Mutating a minibinder against a VapC toxin

The starting design is a 67-residue minibinder with three helices, and the calculation cannot place it reliably on its target, a type II toxin-antitoxin system VapC family toxin from Neisseriaceae. All structures and binding outcomes here are computed, and none has been tested by experiment.

Target sequence: MRIAVDTNVLVRLLTNDHPEQVRMAVDAIRNAEQICVPTHVFCELVWVLSRTYEYGLDDIQKALESLIQLDGLIYAEDEVAAGMEQLRLGGDFADGINEYTGNIMGANQFVTFDKKAVTIMKKRHRNALYLKSDNKPKS

Starting binder sequence: NPGLPEPAAAGLVLQLLSIARKLKKKITLEDIIAGLKAFAKRKIKTSKDISEESILKAYRVVFEVVQ

Backbone model:
């Protein structure tokens, strides 16, 4: 059987913070041949781990690596890889995904008000433009 | 924070579950040891060790369901 799981199922498995619900989630994963996780669920997961659970960068990266190595996981590997690289360099996970998918759609440049995101994307050899916000100088 | 899980143990349940799925059999002590070694090798360096309590908690959850 192929299943899709929501963010909270993954949160239980990654944090092990609710013995009963974690047991139910483990059982569902064991009974499935494949587990589908959409890219937006990865984004929500990172946000929840960072904001709700106050996980640091290293712990979030370890959690994501454990998830993508799960036997039978079906996910958009190139999209998630772009997000993980952005995150590894200290950026926002979703920005990496947004730049990648925009480029696949034919975009030549990623534009944002986030100067840090642009700095990281340039380190990743991506074409990004920082839009000046208020009176901040463009660098 | 009260109630927050140990971040150093993040993904331990998934790692053990991945091993159990690949073996398609009941988890053994040797499987747990292998999972812990694989989990530890994914760290570059950490000042935090995973507590024995977190390891046992993860083992009970995965082993209880596997039974």
């Amino acid at each position: 059987m192929r299943i899709a799981v929501d963010t909270n199922v993954l949160v239980r498995l990654l944090t092990n913070d609710h013995p009963e619900q974690v047991r139910m989630a483990v059982d569902a994963i064991r009974n499935a041949e494949q587990i589908c996780v959409p890219t937006h669920v990865f984004c929500e997961l990172v946000w929840v781990l960072s904001r709700t659970y106050e996980y640091g960068l290293d712990d979030i990266q370890k959690a994501l690596e454990s998830l993508i190595q799960l036997d039978g996981l079906i996910y958009a590997e190139d999209e998630v890889a772009a997000g993980m690289e952005q995150l590894r360099l200290g950026g926002d996970f979703a920005d990496g995904i947004n730049e990648y998918t925009g480029n696949i759609m034919g975009a030549n440049q990623f534009v944002t008000f986030d100067k840090k995101a642009v700095t990281i994307m340039k380190k990743r050899h991506r074409n990004a433009l920082y839009l000046k916000s208020d009176n901040k100088p463009k660098s | 924070n009260p109630g927050l899980p140990e971040p150093a143990a993040a993904g331990l349940v998934l790692q053990l579950l991945s091993i159990a799925r690949k073996l398609k059999k009941k988890i053994t002590l040797e499987d747990i040891i292998a999972g812990l070694k694989a989990f530890a090798k994914r760290k570059i360096k950490t000042s935090k060790d995973i507590s024995e309590e977190s390891i046992l908690k993860a083992y009970r959850v995965v082993f209880e369901v596997v039974q």

Each trial mutates the binder and is compared with the parent sequence, the best design up to that point.

1. What happens if Ala10 changes to Glu in the N-terminal loop, and Val61 to Met in helix 3? Prediction: The calculation disfavors the pair. One mutation adds charge and the other a longer, flexible side chain, but the binder's position stays uncertain, so contacts offer no explanation.

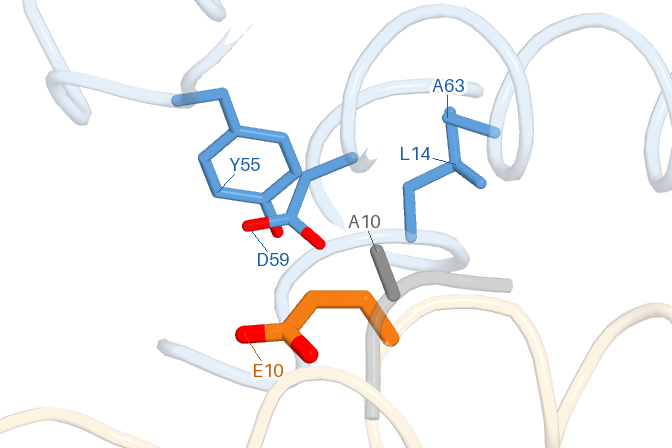
Ala10 to Glu with target Leu14, Tyr55, Asp59 and Ala63; close-ups show the old side chain in gray, the new in orange and target residues in blue. The close-ups each come from a single predicted structure, whose polar contacts are dashed; only those that persist from model to model count as bonds in the text.

2. What about Leu14 to Ala in helix 1, with Arg42 to Lys in helix 2? Prediction: Affinity is predicted to fall. Alanine gives up hydrophobic surface and lysine preserves the positive charge, but neither design docks reliably enough to show which matters.

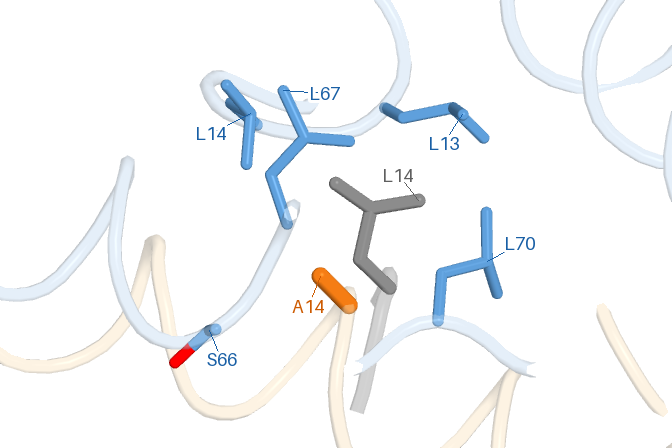
Leu14 to Ala with target Leu13, Leu14, Ser66, Leu67 and Leu70.

3. Suppose helix 1 takes Ser18 to Asn and Arg21 to Trp? Prediction: This is expected to be a weaker binder. A hydroxyl becomes an amide and a charged group becomes a bulky aromatic, with the binding position still unresolved.

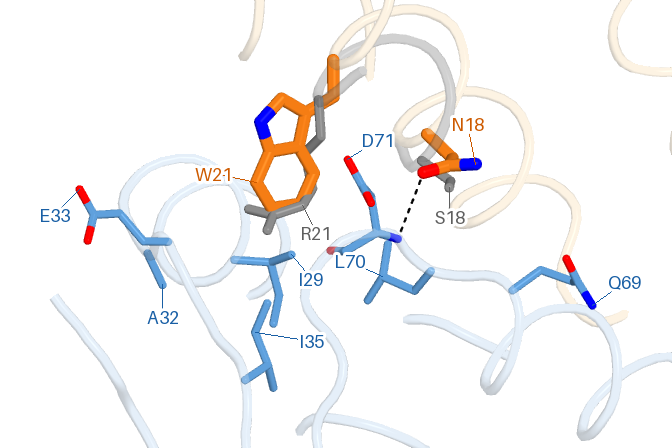
Arg21 to Trp and Ser18 to Asn with target Ile29, Ala32, Glu33, Leu70 and Asp71.

4. How do Leu4 to Ile in the N-terminal loop and Arg42 to Met in helix 2 fare? Prediction: They are inferior by the score. The first only reshapes a hydrophobic side chain, while the second removes a charge. No dependable interface emerges to explain the decline.

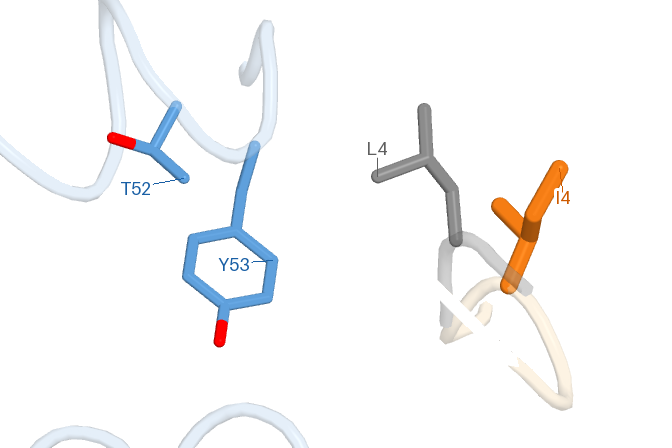
Leu4 to Ile with target Thr52 and Tyr53.

5. What if the N-terminal loop carries both Asn1 to Lys and Ala10 to Trp? Prediction: The mutations are predicted to diminish binding. Even with an extra charge and a large ring, the binder finds no clear site.

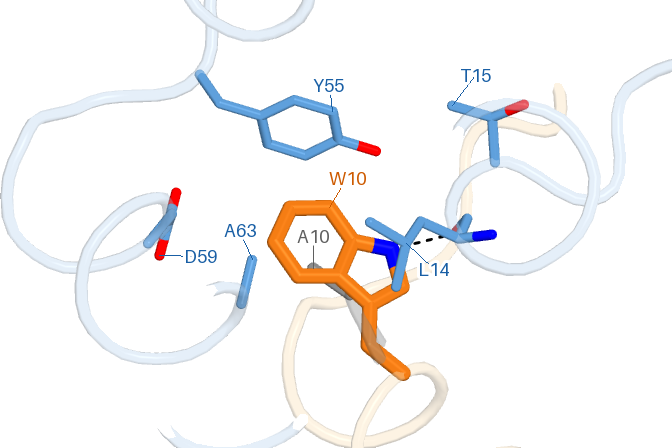
Ala10 to Trp with target Leu14, Thr15, Tyr55, Asp59 and Ala63.

6. What follows from Phe39 to Ile in helix 2 and Glu64 to Gln in helix 3? Prediction: Predicted affinity is lower. The binder loses an aromatic ring and a negative charge, and its placement remains too doubtful to interpret.

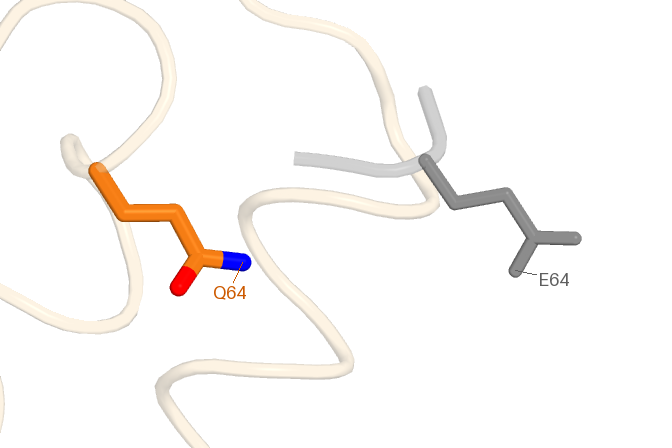
Glu64 to Gln, with the old binder laid onto the new pose and no target residue near enough to draw.

7. How does helix 1 respond to Leu17 to Glu and Lys22 to Tyr? Prediction: This variant is disfavored by the calculation. A hydrophobic position becomes acidic and a basic one aromatic, again without a trustworthy complex to inspect.

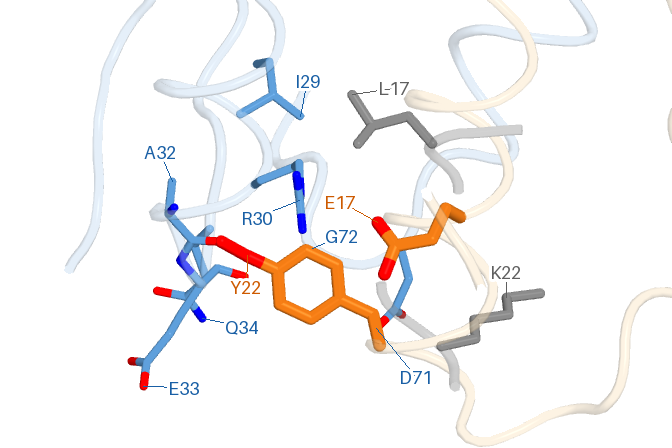
Leu17 to Glu and Lys22 to Tyr with target Ile29, Arg30, Glu33 and Asp71.

8. And Ala8 to Trp in the N-terminal loop, with Arg21 to Asn in helix 1? Prediction: A weaker binder is expected. The loop gains bulk and the helix loses reach and charge, but docking stays ambiguous. The starting design is still the parent sequence.

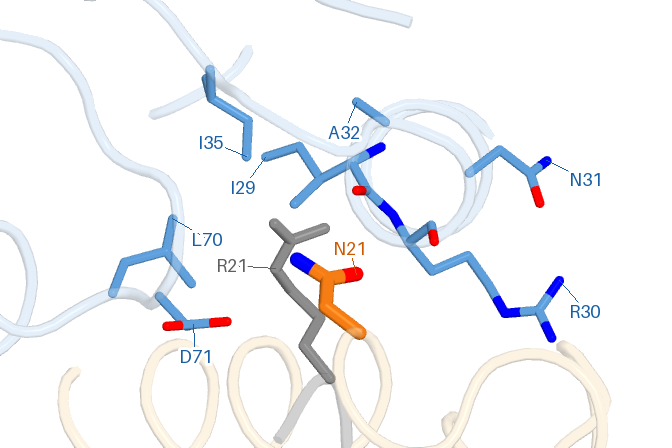
Arg21 to Asn with target Ile29, Arg30, Ala32, Leu70 and Asp71.

9. What comes of Ser18 to Asn in helix 1, with Ile27 to Ala in the following loop? Prediction: Predicted affinity is far higher, and both mutations are carried forward. The binder now has a defined position. Asn18 hydrogen-bonds to the backbone of target Gln69 and Asp71 and rests against target Leu70; an amide suits exposed backbone because it both donates and accepts hydrogen bonds. Ala27 makes no persistent target contact, so any effect is probably indirect. Neither mutation can take sole credit, and Asn18 did not suffice alongside Trp21 in trial 3.

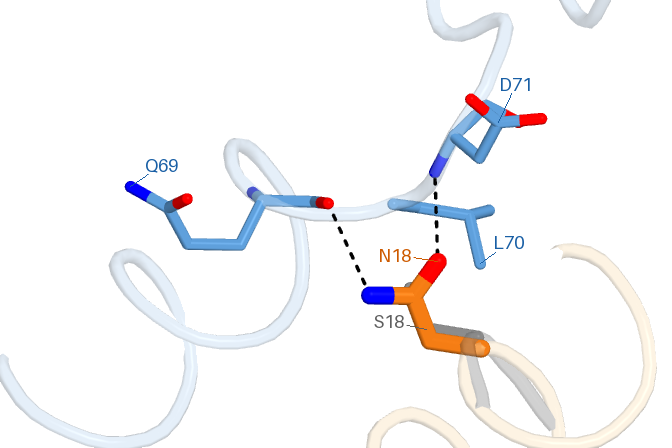
Ser18 to Asn with target Gln69, Leu70 and Asp71.

10. What do Leu17 to Lys in helix 1 and Val65 to Ser in helix 3 do? Prediction: They are predicted to diminish binding sharply, and reliable docking is lost. In the parent sequence, Leu17 lies against target Val26, Ile29 and Arg30. Val65 meets target Arg23, Val26 and Asp27, and its backbone hydrogen-bonds to Arg30. Making both side chains polar probably spoils their shared hydrophobic cover over Val26.

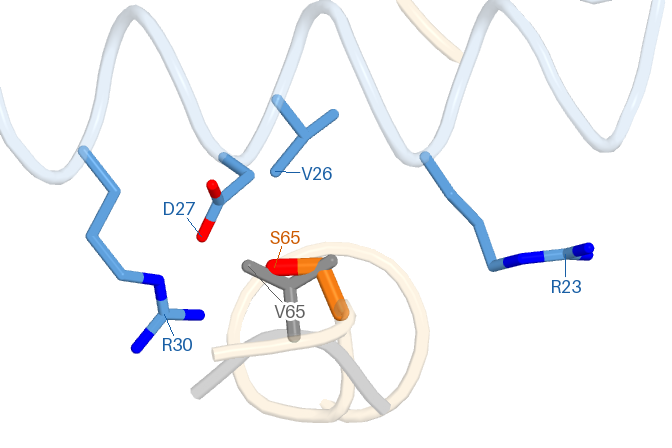
Val65 to Ser with target Arg23, Val26, Asp27 and Arg30.

11. What if Ala10 goes to Ile in the N-terminal loop, and Asn18 back to Ser in helix 1? Prediction: The result is inferior by the score. Ala10 touches only target Tyr55, whereas Ile10 also reaches Leu14, Leu49, Asp59 and Ala63. Ser18 keeps target Leu70 and the bond to the Gln69 backbone, but loses the bond to Asp71. Elsewhere some contacts form, while binder Gln15 loses its hydrogen bond to target Ser66 and binder Lys57 its packing against target Asn16. The added packing apparently does not offset these losses. The docking survives, so it does not strictly require Asn18.

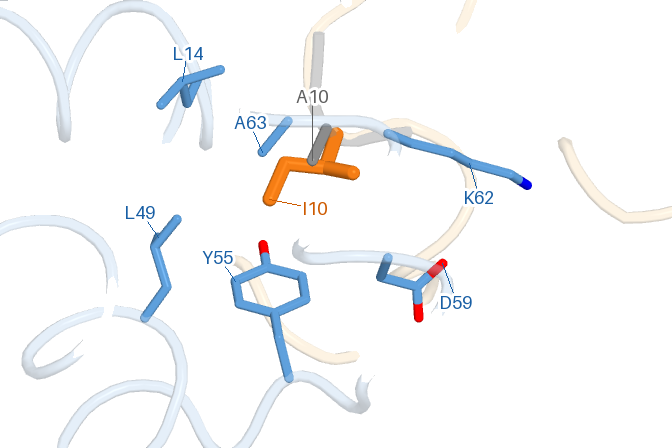
Ala10 to Ile with target Leu14, Leu49, Tyr55, Asp59 and Ala63.

12. How about Ala10 to Phe in that loop, with Val65 to His in helix 3? Prediction: The calculation strongly disfavors them and can no longer place the binder. Rings replace compact side chains beside target Tyr55 and Val26, respectively. Crowding at either site is plausible, and histidine also brings polarity to a hydrophobic contact.

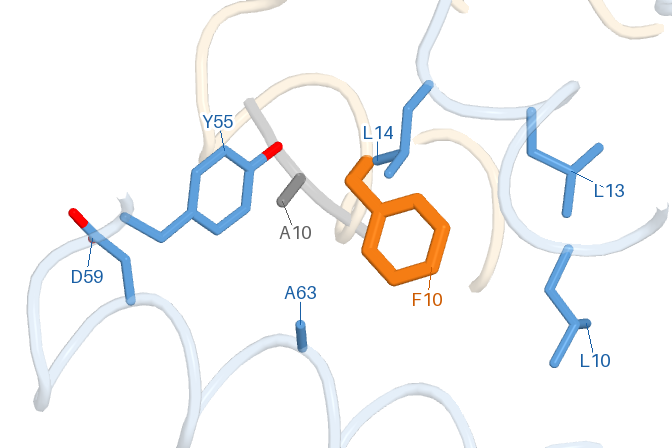
Ala10 to Phe with target Leu10, Leu13, Leu14, Tyr55 and Asp59.

13. What is the effect of Leu14 to Trp and Lys22 to His, both in helix 1? Prediction: This is expected to be a much weaker binder, with no settled position. Binder Leu14 nestles among target Leu13, Leu14, Ser66 and Leu67, where tryptophan may be too large. Lys22 lies against target Asp71, which a shorter, mostly neutral histidine may suit less well.

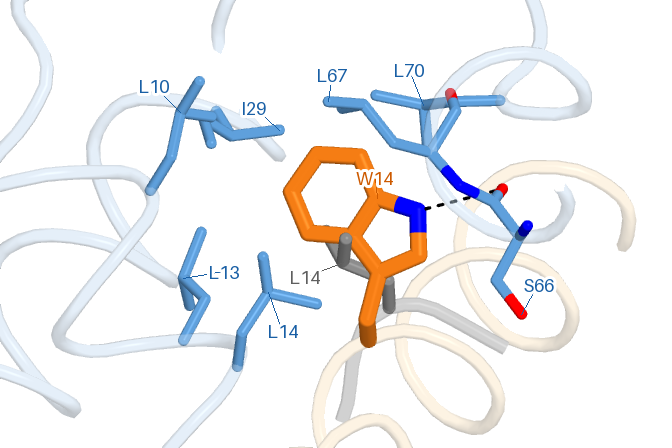
Leu14 to Trp with target Leu13, Leu14, Ser66, Leu67 and Leu70.

14. Suppose Arg21 changes to Asn in helix 1, and Val61 to Glu in helix 3? Prediction: Predicted affinity drops steeply, and the docking becomes uncertain. Arg21 hydrogen-bonds to the backbone of target Ile29, Ala32, Glu33 and Asp71, a network asparagine is probably too short to span. Glu61 puts a charge where valine lay against target Val22 and Arg23. Either change could be responsible.

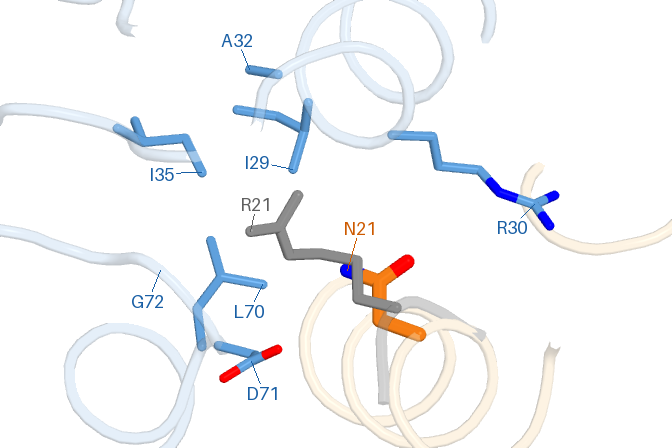
Arg21 to Asn with target Ile29, Arg30, Ala32, Leu70 and Asp71.

15. What about Pro7 to Ala in the N-terminal loop and Ala58 to Glu in helix 3? Prediction: The pair is far inferior by the score. Ala7 keeps proline's contacts with target Tyr55 and Asp59, while Glu58 loses alanine's faint touch on target Asn16. Binder Lys57 also lets go of Asn16, and binder Val61 of target Val22, although binder Gly11 and Leu14 gain contacts. Helix 3 may be displaced, or the loop loosened without proline; the contacts only partly explain so large a drop.

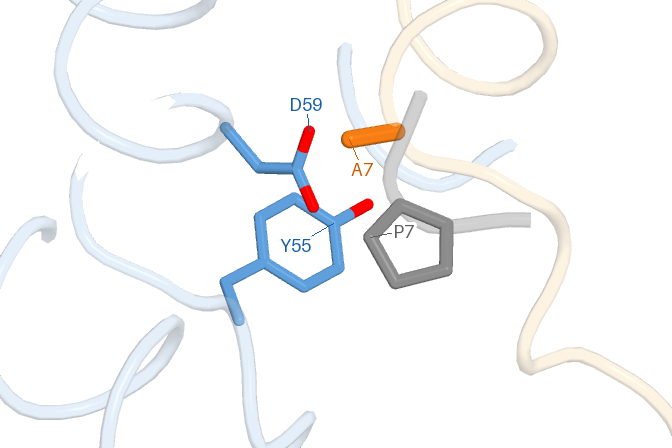
Pro7 to Ala with target Tyr55 and Asp59.

16. What happens with Leu4 to Lys in the N-terminal loop and Lys24 to Ala in helix 1? Prediction: They are predicted to boost binding, and both are kept. Position 4 has no lasting target contact before or after. Lys24 hydrogen-bonds to the backbone of target Arg30 but sits near its positive charge; alanine removes both the bond and the repulsion. Binder Arg21 also gains a salt bridge with target Asp71. Charge relief is a plausible cause, though the mutations are not tested separately.

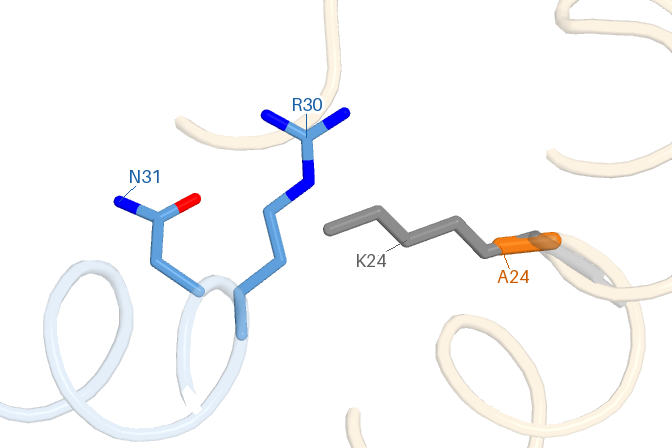
Lys24 to Ala with target Arg30 and Asn31.

The best design overall carries Leu4 to Lys, Ser18 to Asn, Lys24 to Ala and Ile27 to Ala. It has a confidently modelled interface and far higher predicted affinity than the start.

Final binder sequence: NPGKPEPAAAGLVLQLLNIARKLAKKATLEDIIAGLKAFAKRKIKTSKDISEESILKAYRVVFEVVQ

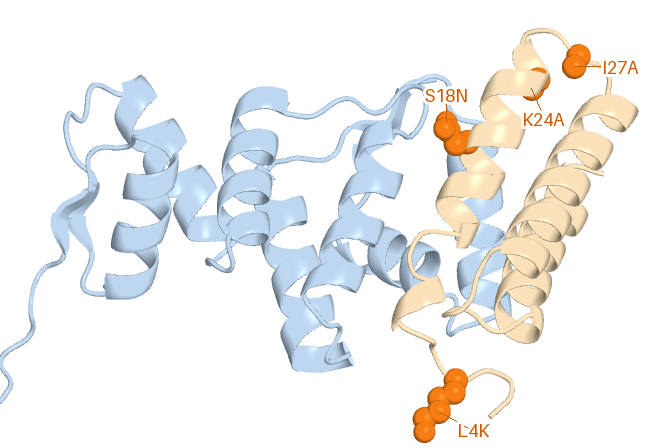
The final complex, with the target in pale blue, the binder in pale orange and side chains that differ from the start as orange spheres.

What does this target want? The predictions favor medium-sized hydrophobic side chains on its helices: binder Leu14 against the target's leucines, Leu17 and Val65 around target Val26, and Val61 against target Val22. Binder Pro7 and a small Ala10 lie against target Tyr55.

Around the target's Asp71 loop, they favor hydrogen-bond donors and positive charge: Asn18 and Arg21 for the backbone, and Arg21 and Lys25 for salt bridges. Further modelled links join binder Gln15 to target Ser66, Asp49 to target Lys62, and Lys57 to target Asn16.

Since every trial pairs mutations, the cautions are inferences. The predictions argue against bulky rings at binder positions 10 and 14, polar or charged replacements at 17, 61 and 65, losing the arginine at 21, and a positive charge at 24 beside target Arg30.